# Side-chain edits at the interface of a nanobody and a RelE/ParE family toxin

## The starting design

The starting design was a 120-residue nanobody (VHH) directed at a type II toxin-antitoxin system RelE/ParE family toxin from Balneolaceae. The target sequence may represent one domain of that protein. All structures were generated by modelling, and effects on binding were predicted from their interfaces rather than measured.

Target sequence: MKLILFTGAAREDYQEAKKWYSEIDQHLGEHFESSIDHALRRVLENPVQFPIVSGDTRKALVRRFPFSVFYIIDEFNIVITAILHHRRNPKHQNR

Starting nanobody: QVQLQESGGGLVQAGGSLRLSCAASGSNDDIQAVGWYRQAPGKQRELVAAITLFGITNYANSVKGRFTISRDNAANTVYLQMNSLKPEDTAVYYCNVFLLEGDGDFEQYWGQGTQVTVSS

Structure prediction before any mutation:
Amino acid sequence: MKLILFTGAAREDYQEAKKWYSEIDQHLGEHFESSIDHALRRVLENPVQFPIVSGDTRKALVRRFPFSVFYIIDEFNIVITAILHHRRNPKHQNR
Amino acid sequence: QVQLQESGGGLVQAGGSLRLSCAASGSNDDIQAVGWYRQAPGKQRELVAAITLFGITNYANSVKGRFTISRDNAANTVYLQMNSLKPEDTAVYYCNVFLLEGDGDFEQYWGQGTQVTVSS
Repeated sequence: MKLILFTGAAREDYQEAKKWYSEIDQHLGEHFESSIDHALRRVLENPVQFPIVSGDTRKALVRRFPFSVFYIIDEFNIVITAILHHRRNPKHQNR
Repeated sequence: QVQLQESGGGLVQAGGSLRLSCAASGSNDDIQAVGWYRQAPGKQRELVAAITLFGITNYANSVKGRFTISRDNAANTVYLQMNSLKPEDTAVYYCNVFLLEGDGDFEQYWGQGTQVTVSS
């Protein structure tokens, strides 16, 4: 059983994306949150099921939304490093 | 620095309930995740429940459906509601928090623990 931790950048990514969808439609923001929750639960169930895309960073697709969750696996933790729209690259967005 | 104070442990009959509390004080703006661990005599410390920054919960199979972790951000307190307690749940329970110490560095803090004893 592993803990999920968010980097500062990933926390900001989540809040920005949620805000953007919520300003379009409150229910769309709620569906976005549910889709992120579903992706994170799949990562918890089997952290290695999703492909490595750069270095040790893995990418899980978010259902129904054009976003991906980027993460690394430590011995005891899963560290979420980015939550980005598919048109964005974590190397250019993570500071 | 954050200080953690567990409370709510004690002696309870099998089938009973307890609610553990973990009150955080100090610099807690960057708490990312909270976990409840337990350690029975002669056993390794195990993670039994966790809650993330955004409220996603995870439980050990041995406690699923019986234990519920929750967080009150206004009170800076995390709870573990323990229902349908079994003698096998007898242990010292510890809360553990992760603080973000920069954009990707995390630091752990532990409470002193609270004893839970479930009699048959």

Residues are numbered sequentially along each chain, without an antibody numbering scheme.

The nanobody lay across the target's N-terminal strand and the neighbouring helices. Its framework residue Leu47 rested against target Met1 and Leu3. In CDR2, Thr52 met target Ile4, Leu53 met Arg11, and Phe54 lay among Phe6, Arg11 and Tyr14. Further along that loop, Ile56 touched target Asp37 and Leu40, Thr57 made a backbone hydrogen bond to Arg41, and Asn58 contacted Met1 and Leu44.

From CDR3, Phe98 covered target Leu3, Leu5 and Asn77, while Phe106 covered Leu5, Phe6 and Val79. Binder Leu100 touched target Thr7, and binder Asp103 hydrogen-bonded to the backbone of Ala9. CDR1 supplied a salt bridge from Asp30 to target Arg11.

A script chose the edits. Each design was made from, and compared with, the current lead, meaning the highest-ranked design up to that point.

## Along the target's N-terminal segment

L100F, in CDR3, was predicted to be harmless but no improvement. The leucine had touched target Thr7, whereas the larger phenylalanine reached Phe6, Gly8 and Arg11. Binder Gln32 gained contact with target Leu5 and a hydrogen bond to the Phe6 backbone, and binder Thr52 bonded to the Ile4 backbone. However, binder Phe54 lost Arg11, so gains and losses may have cancelled. The starting design remained the current lead.

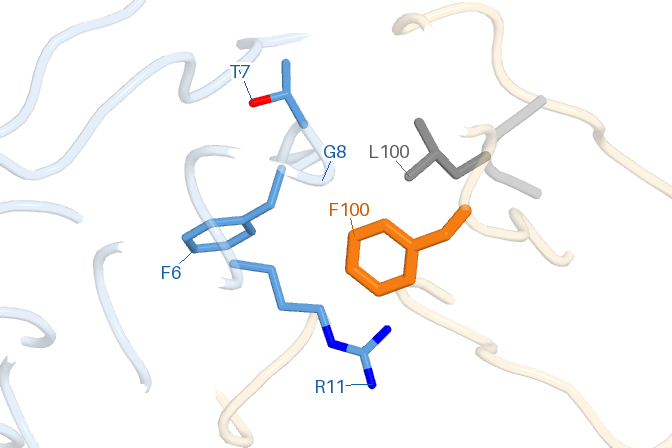
L100F beside target Phe6, Thr7, Gly8 and Arg11, with the old side chain in gray, the new one in orange and target residues in blue, as in all close-ups. Throughout, dashed lines are the polar contacts of just the one model drawn; the discussion ignores those that don't recur across predictions.

The CDR1 edit D29P left the ranking about the same. Asp29 had only grazed target Arg11, and the proline made no consistent contact. Removing a negative charge and stiffening the backbone apparently mattered little at this peripheral position. The edit was not kept.

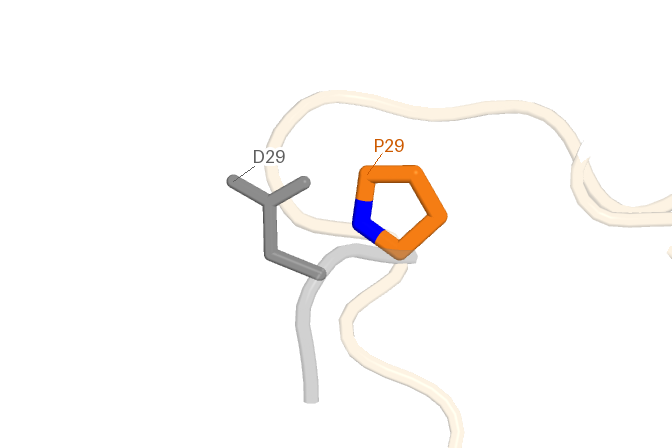
D29P, with no target residue near enough to be drawn.

With A50I, in CDR2, the design ranked far lower. The alanine had lightly brushed target Met1 and Leu3, and the isoleucine variant could not be placed on the target with confidence. Although these neighbours are hydrophobic, there was probably too little room for a larger, branched side chain. Without a reliable structure that explanation remained tentative, and Ala50 was retained.

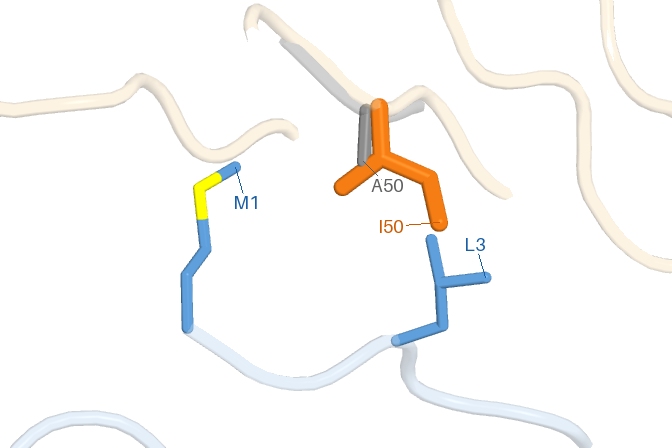
A50I laid onto the earlier design's pose, with target Met1 and Leu3.

F106L, in CDR3, was predicted to be harmful. The phenylalanine had spanned target Leu5, Phe6 and Val79, but the leucine reached only Leu5. A new contact between binder Leu47 and target Lys2 did not compensate. This hydrophobic patch seemed to need the breadth of an aromatic ring, and Phe106 stayed.

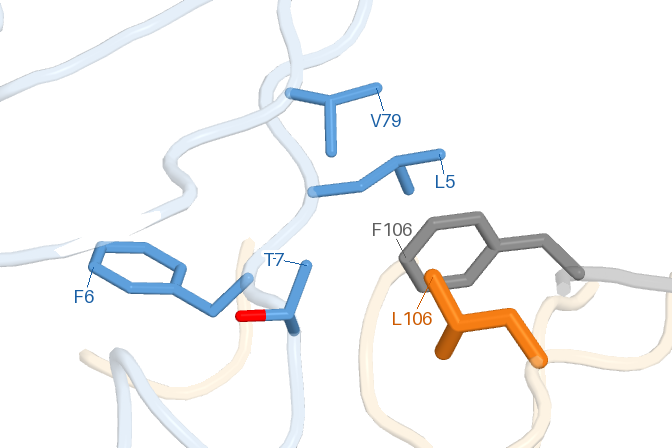
F106L with target Leu5, Phe6, Thr7 and Val79.

## Against the target's helices

The design carrying I56L, in CDR2, ranked higher. Leucine preserved the isoleucine's contacts with target Asp37 and Leu40 and added Arg41, while binder Phe54 extended to target Gln15. The two side chains have the same size, but leucine branches one carbon farther from the backbone. That shape may have fitted better against Leu40 and the aliphatic part of Arg41. This design became the current lead.

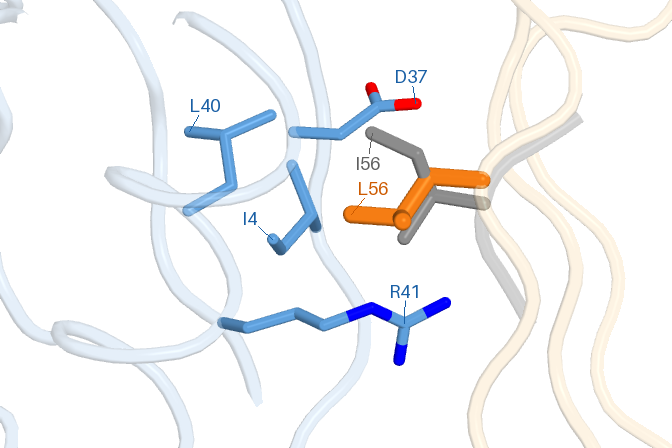
I56L with target Ile4, Asp37, Leu40 and Arg41.

D103Y, in CDR3, made no appreciable difference to the ranking. In the current lead, Asp103 no longer held its initial hydrogen bond or any other persistent target contact, and the tyrosine found none either. Exchanging a charge for an aromatic ring presumably did little because neither engaged the target. The aspartate was kept.

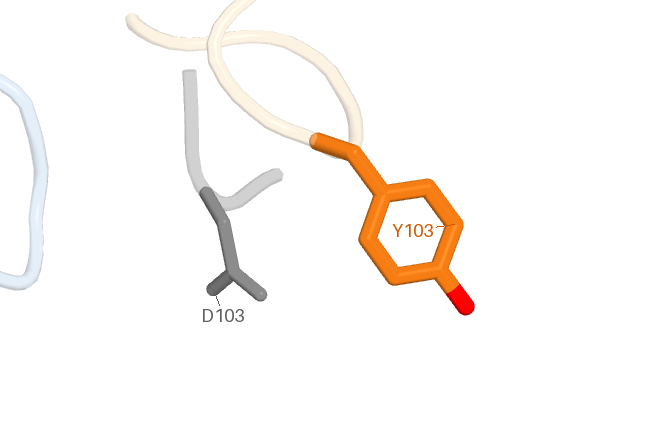
D103Y, with no target residue within drawing range.

Replacing the CDR1 aspartate in D30T was predicted to be harmless, without benefit. The salt bridge to target Arg11 disappeared and the threonine formed no lasting contact, while binder Phe106 picked up target Thr7. Salt bridges exposed to water often contribute little net stability, which may explain why this one was dispensable. The current lead was unchanged.

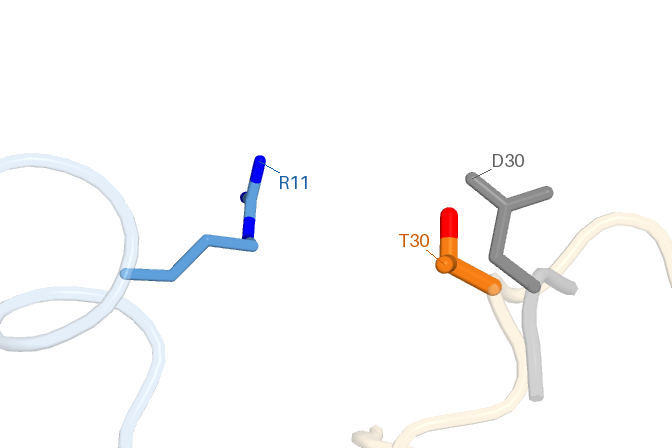
D30T beside target Arg11.

F54Y, in CDR2, ranked about level with the current lead. The phenylalanine had contacted target Phe6, Arg11, Tyr14 and Gln15, of which the tyrosine kept only Phe6 and Tyr14. Meanwhile, binder Asp103 formed hydrogen bonds to the backbone of target Gly8 and Ala9. Contact with the target's aromatic residues may have been the essential role here, and either ring could supply it. The edit was not carried forward.

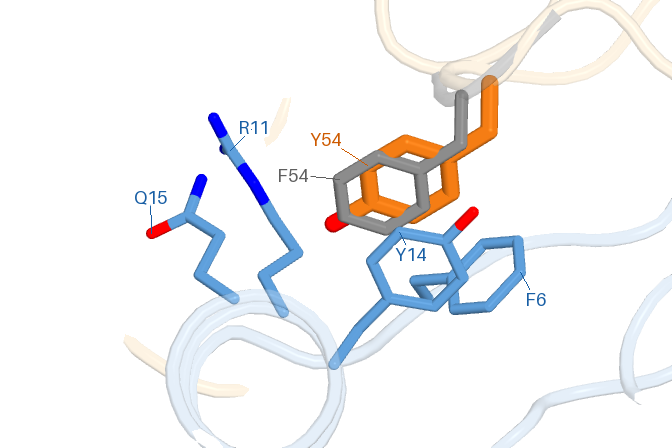
F54Y with target Phe6, Arg11, Tyr14 and Gln15.

## CDR1 and CDR2 at the strand and its flanks

T52S, in CDR2, was predicted to be neutral. Serine touched target Ile4 just as threonine had, suggesting that the threonine's methyl group added little. The current lead kept Thr52.

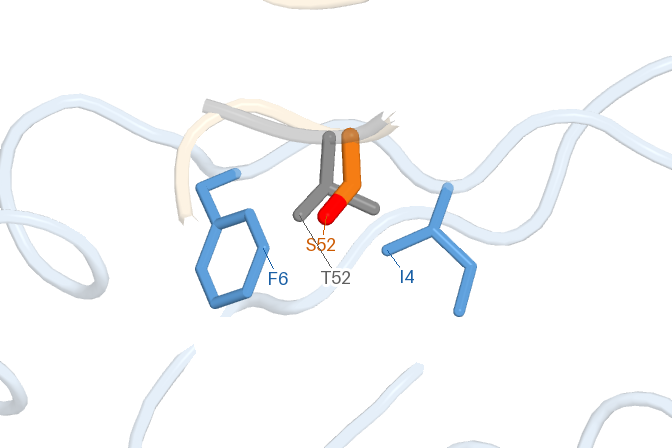
T52S with target Ile4 and Phe6.

The CDR1 edit Q32N was predicted to be helpful. Glutamine had made only glancing contact with target Phe6 and Arg11, whereas asparagine hydrogen-bonded to the Phe6 backbone. Being one methylene shorter and less flexible, it probably presented its amide to the strand more reliably. In CDR3, Leu100 regained target Thr7 and Asp103 bonded to the backbone of Gly8 and Ala9. The salt bridge from binder Asp30 to Arg11 was lost, again suggesting that it was optional. The design, now carrying Q32N+I56L, became the current lead.

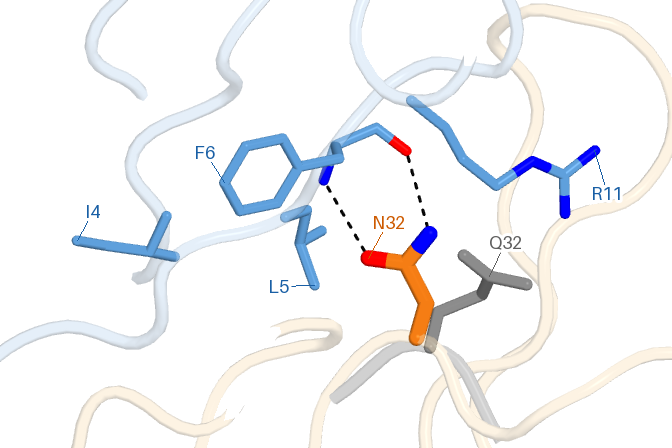
Q32N with target Ile4, Leu5, Phe6 and Arg11.

V34T+T52S+T57P, with one edit in CDR1 and two in CDR2, ranked higher than that lead. Position 34 remained at the fringe of target Leu3, and position 52 stayed against Ile4. Pro57 gave up the threonine's backbone hydrogen bond to target Arg41 and only skimmed that residue. Elsewhere, binder Asn32 gained Leu5, Ala50 settled against Leu3 and Asp30 recovered its salt bridge, although Phe106 lost Thr7 and Val79.

The nanobody may have seated more closely on the strand, perhaps helped by proline restricting the backbone. No single edit could be credited, however: T52S had been neutral on an earlier lead, and the other two were not tested alone. All three were carried into the new current lead.

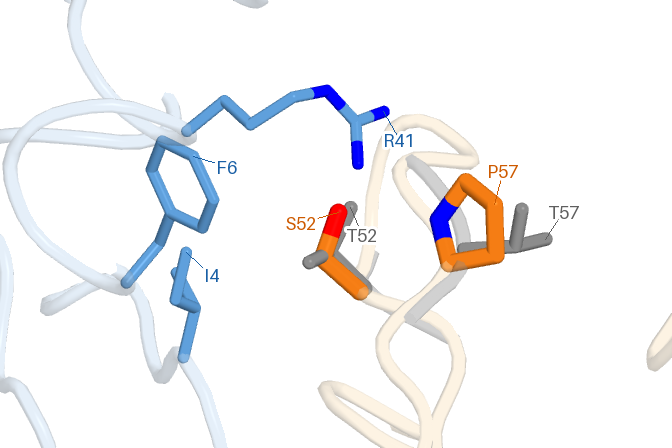
The T52S and T57P edits with target Ile4, Phe6 and Arg41.

N32W+L53V+G104Y, which altered all three CDRs, was predicted to be harmful. Asn32 had touched target Leu5 and Phe6 and bonded to the Phe6 backbone, but tryptophan held no stable contact. The shorter Val53 kept Phe6 and lost Arg11. Tyr104 lay against target Thr7, which the glycine had scarcely reached, and binder Phe106 regained Val79. Losing the asparagine's interactions was a plausible cause, though the edits could not be separated. None was kept.

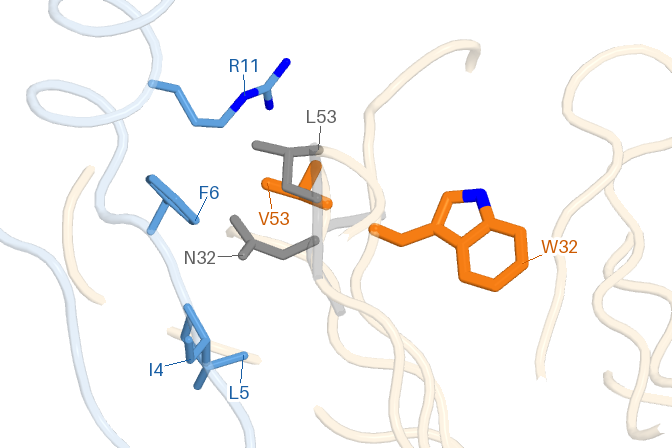
The N32W and L53V edits with target Ile4, Leu5, Phe6 and Arg11.

P57I, in CDR2, ranked lower. Where proline had been marginal to target Arg41, isoleucine restored the backbone hydrogen bond. Binder Ala33 also gained Leu3, Ser52 bonded to the Ile4 backbone and Leu56 reached Ile4. Against this, Leu56 lost target Asp37, and binder Asn58 lost a hydrogen bond that it made to the Lys2 backbone in the current lead. The contacts alone did not explain the drop, but proline may have held the adjacent residues in a more favorable arrangement. Pro57 was retained.

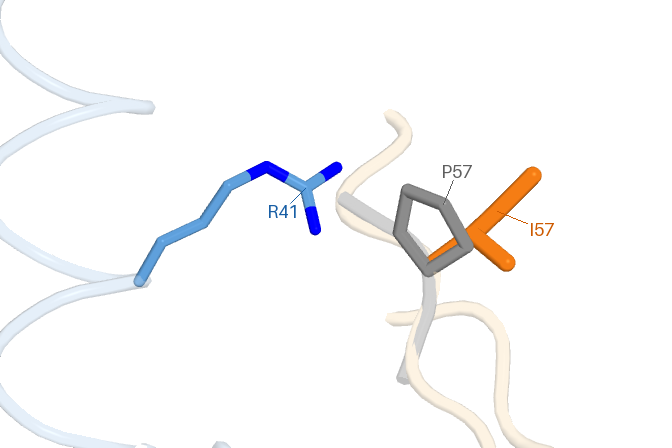
P57I beside target Arg41.

S52L was predicted to be very harmful. Leucine still touched target Ile4, as serine had, and binder Phe106 regained Val79. Around the edit, however, binder Ala50 lost Leu3, Phe54 lost Gln15 and Asn58 lost its bond to the Lys2 backbone. Since serine and threonine had both been accommodated, the bulkier leucine probably pushed CDR2 out of position, and the missing hydroxyl may also have mattered. Ser52 stayed.

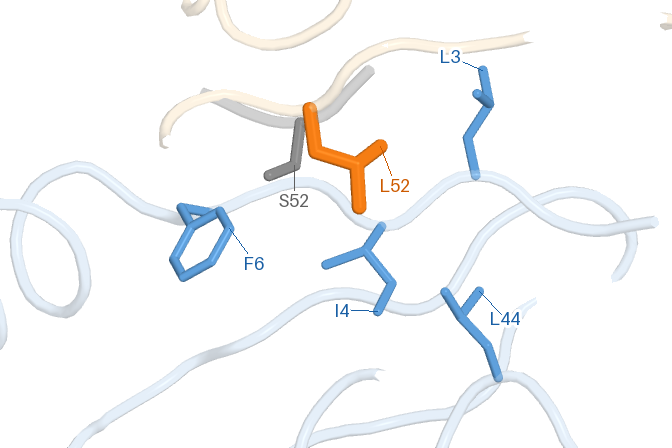
S52L with target Leu3, Ile4, Phe6 and Leu44.

The N32R design ranked far below the current lead. The asparagine's contacts with target Leu5 and Phe6, including the hydrogen bond, gave way to a positive charge close to target Arg11. In CDR3, Leu100 lost Thr7 and Asp103 lost its hydrogen bonds to Gly8. Charge repulsion and excess length probably combined to disturb both loops, and the edit was discarded.

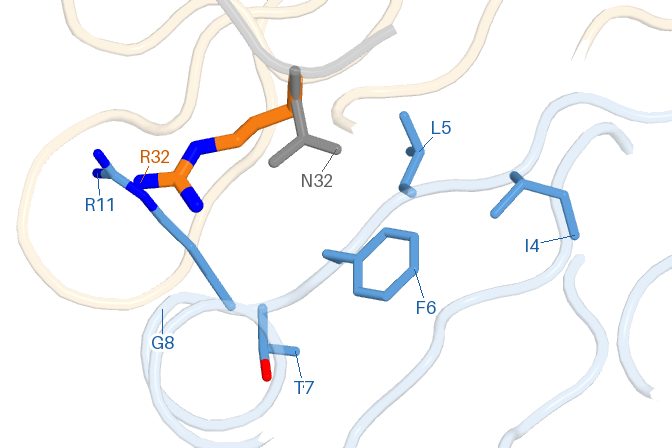
N32R with target Ile4, Leu5, Phe6, Thr7, Gly8 and Arg11.

G35F+S52Y+P57H, spanning CDR1 and CDR2, was predicted to be strongly harmful. Phe35 pressed against target Leu3, which the glycine had hardly met. Tyr52 added Leu3 to the existing Ile4 contact, and His57 made the backbone hydrogen bond to Arg41 that proline lacked. Yet binder Ala50 lost Leu3, Leu56 lost Asp37 and Asn58 lost its bond to Lys2. These losses resembled those seen with S52L and P57I and suggested crowding, although no edit could be blamed individually. The current lead stood.

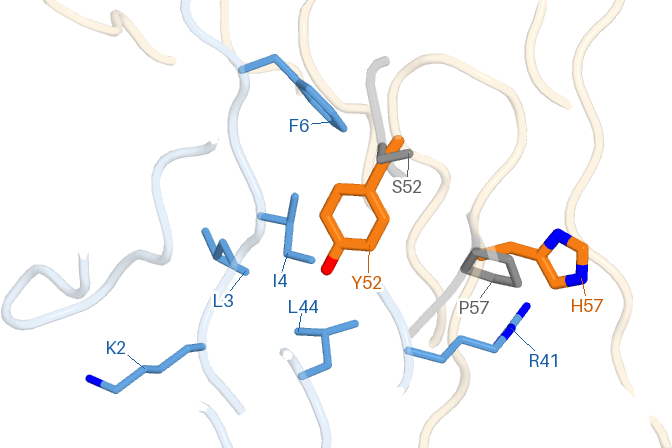
The S52Y and P57H edits with target Lys2, Leu3, Ile4, Phe6, Arg41 and Leu44.

## The resulting interface

The best design overall carried Q32N+V34T+T52S+I56L+T57P. It ranked far higher than the starting design, and its interface was predicted with confidence.

Final nanobody: QVQLQESGGGLVQAGGSLRLSCAASGSNDDINATGWYRQAPGKQRELVAAISLFGLPNYANSVKGRFTISRDNAANTVYLQMNSLKPEDTAVYYCNVFLLEGDGDFEQYWGQGTQVTVSS

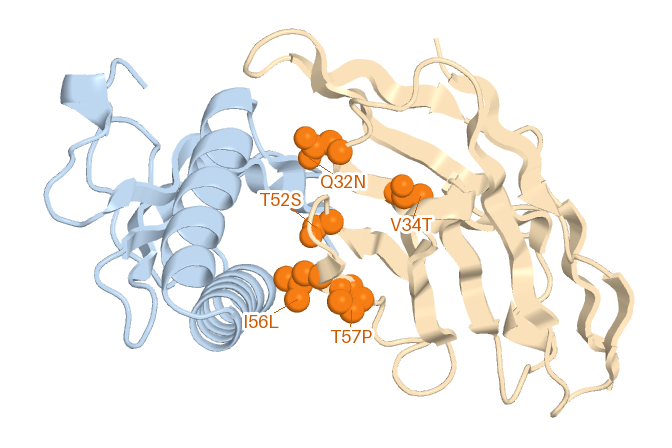
The whole final complex, with the target in pale blue, the nanobody in pale orange and side chains that differ from the start as orange spheres.

The predictions favored a binder that fitted closely along target Met1 to Phe6, covering the hydrophobic side chains and hydrogen-bonding to the backbone. At binder position 32, the preferred residue was asparagine, whose short, neutral amide bonded to Phe6. Binder Asn58 likewise bonded to Lys2, while Leu47 and Phe98 covered the strand, although these three were never varied. Phenylalanine was favored over leucine at position 106, against Leu5 and Phe6.

Toward the helices, the predictions favored leucine at binder position 56, against target Asp37, Leu40 and Arg41, and proline over isoleucine at 57. Either phenylalanine or tyrosine served at 54, beside Phe6 and Tyr14. Positions 29, 30, 100 and 103 tolerated the replacements tried.

Side chains near the strand were best kept small, with alanine at binder position 50 and serine or threonine at 52. The predictions argued against added bulk at those positions, against a positive charge at 32 next to target Arg11, and against gaining a local contact at the expense of the surrounding fit.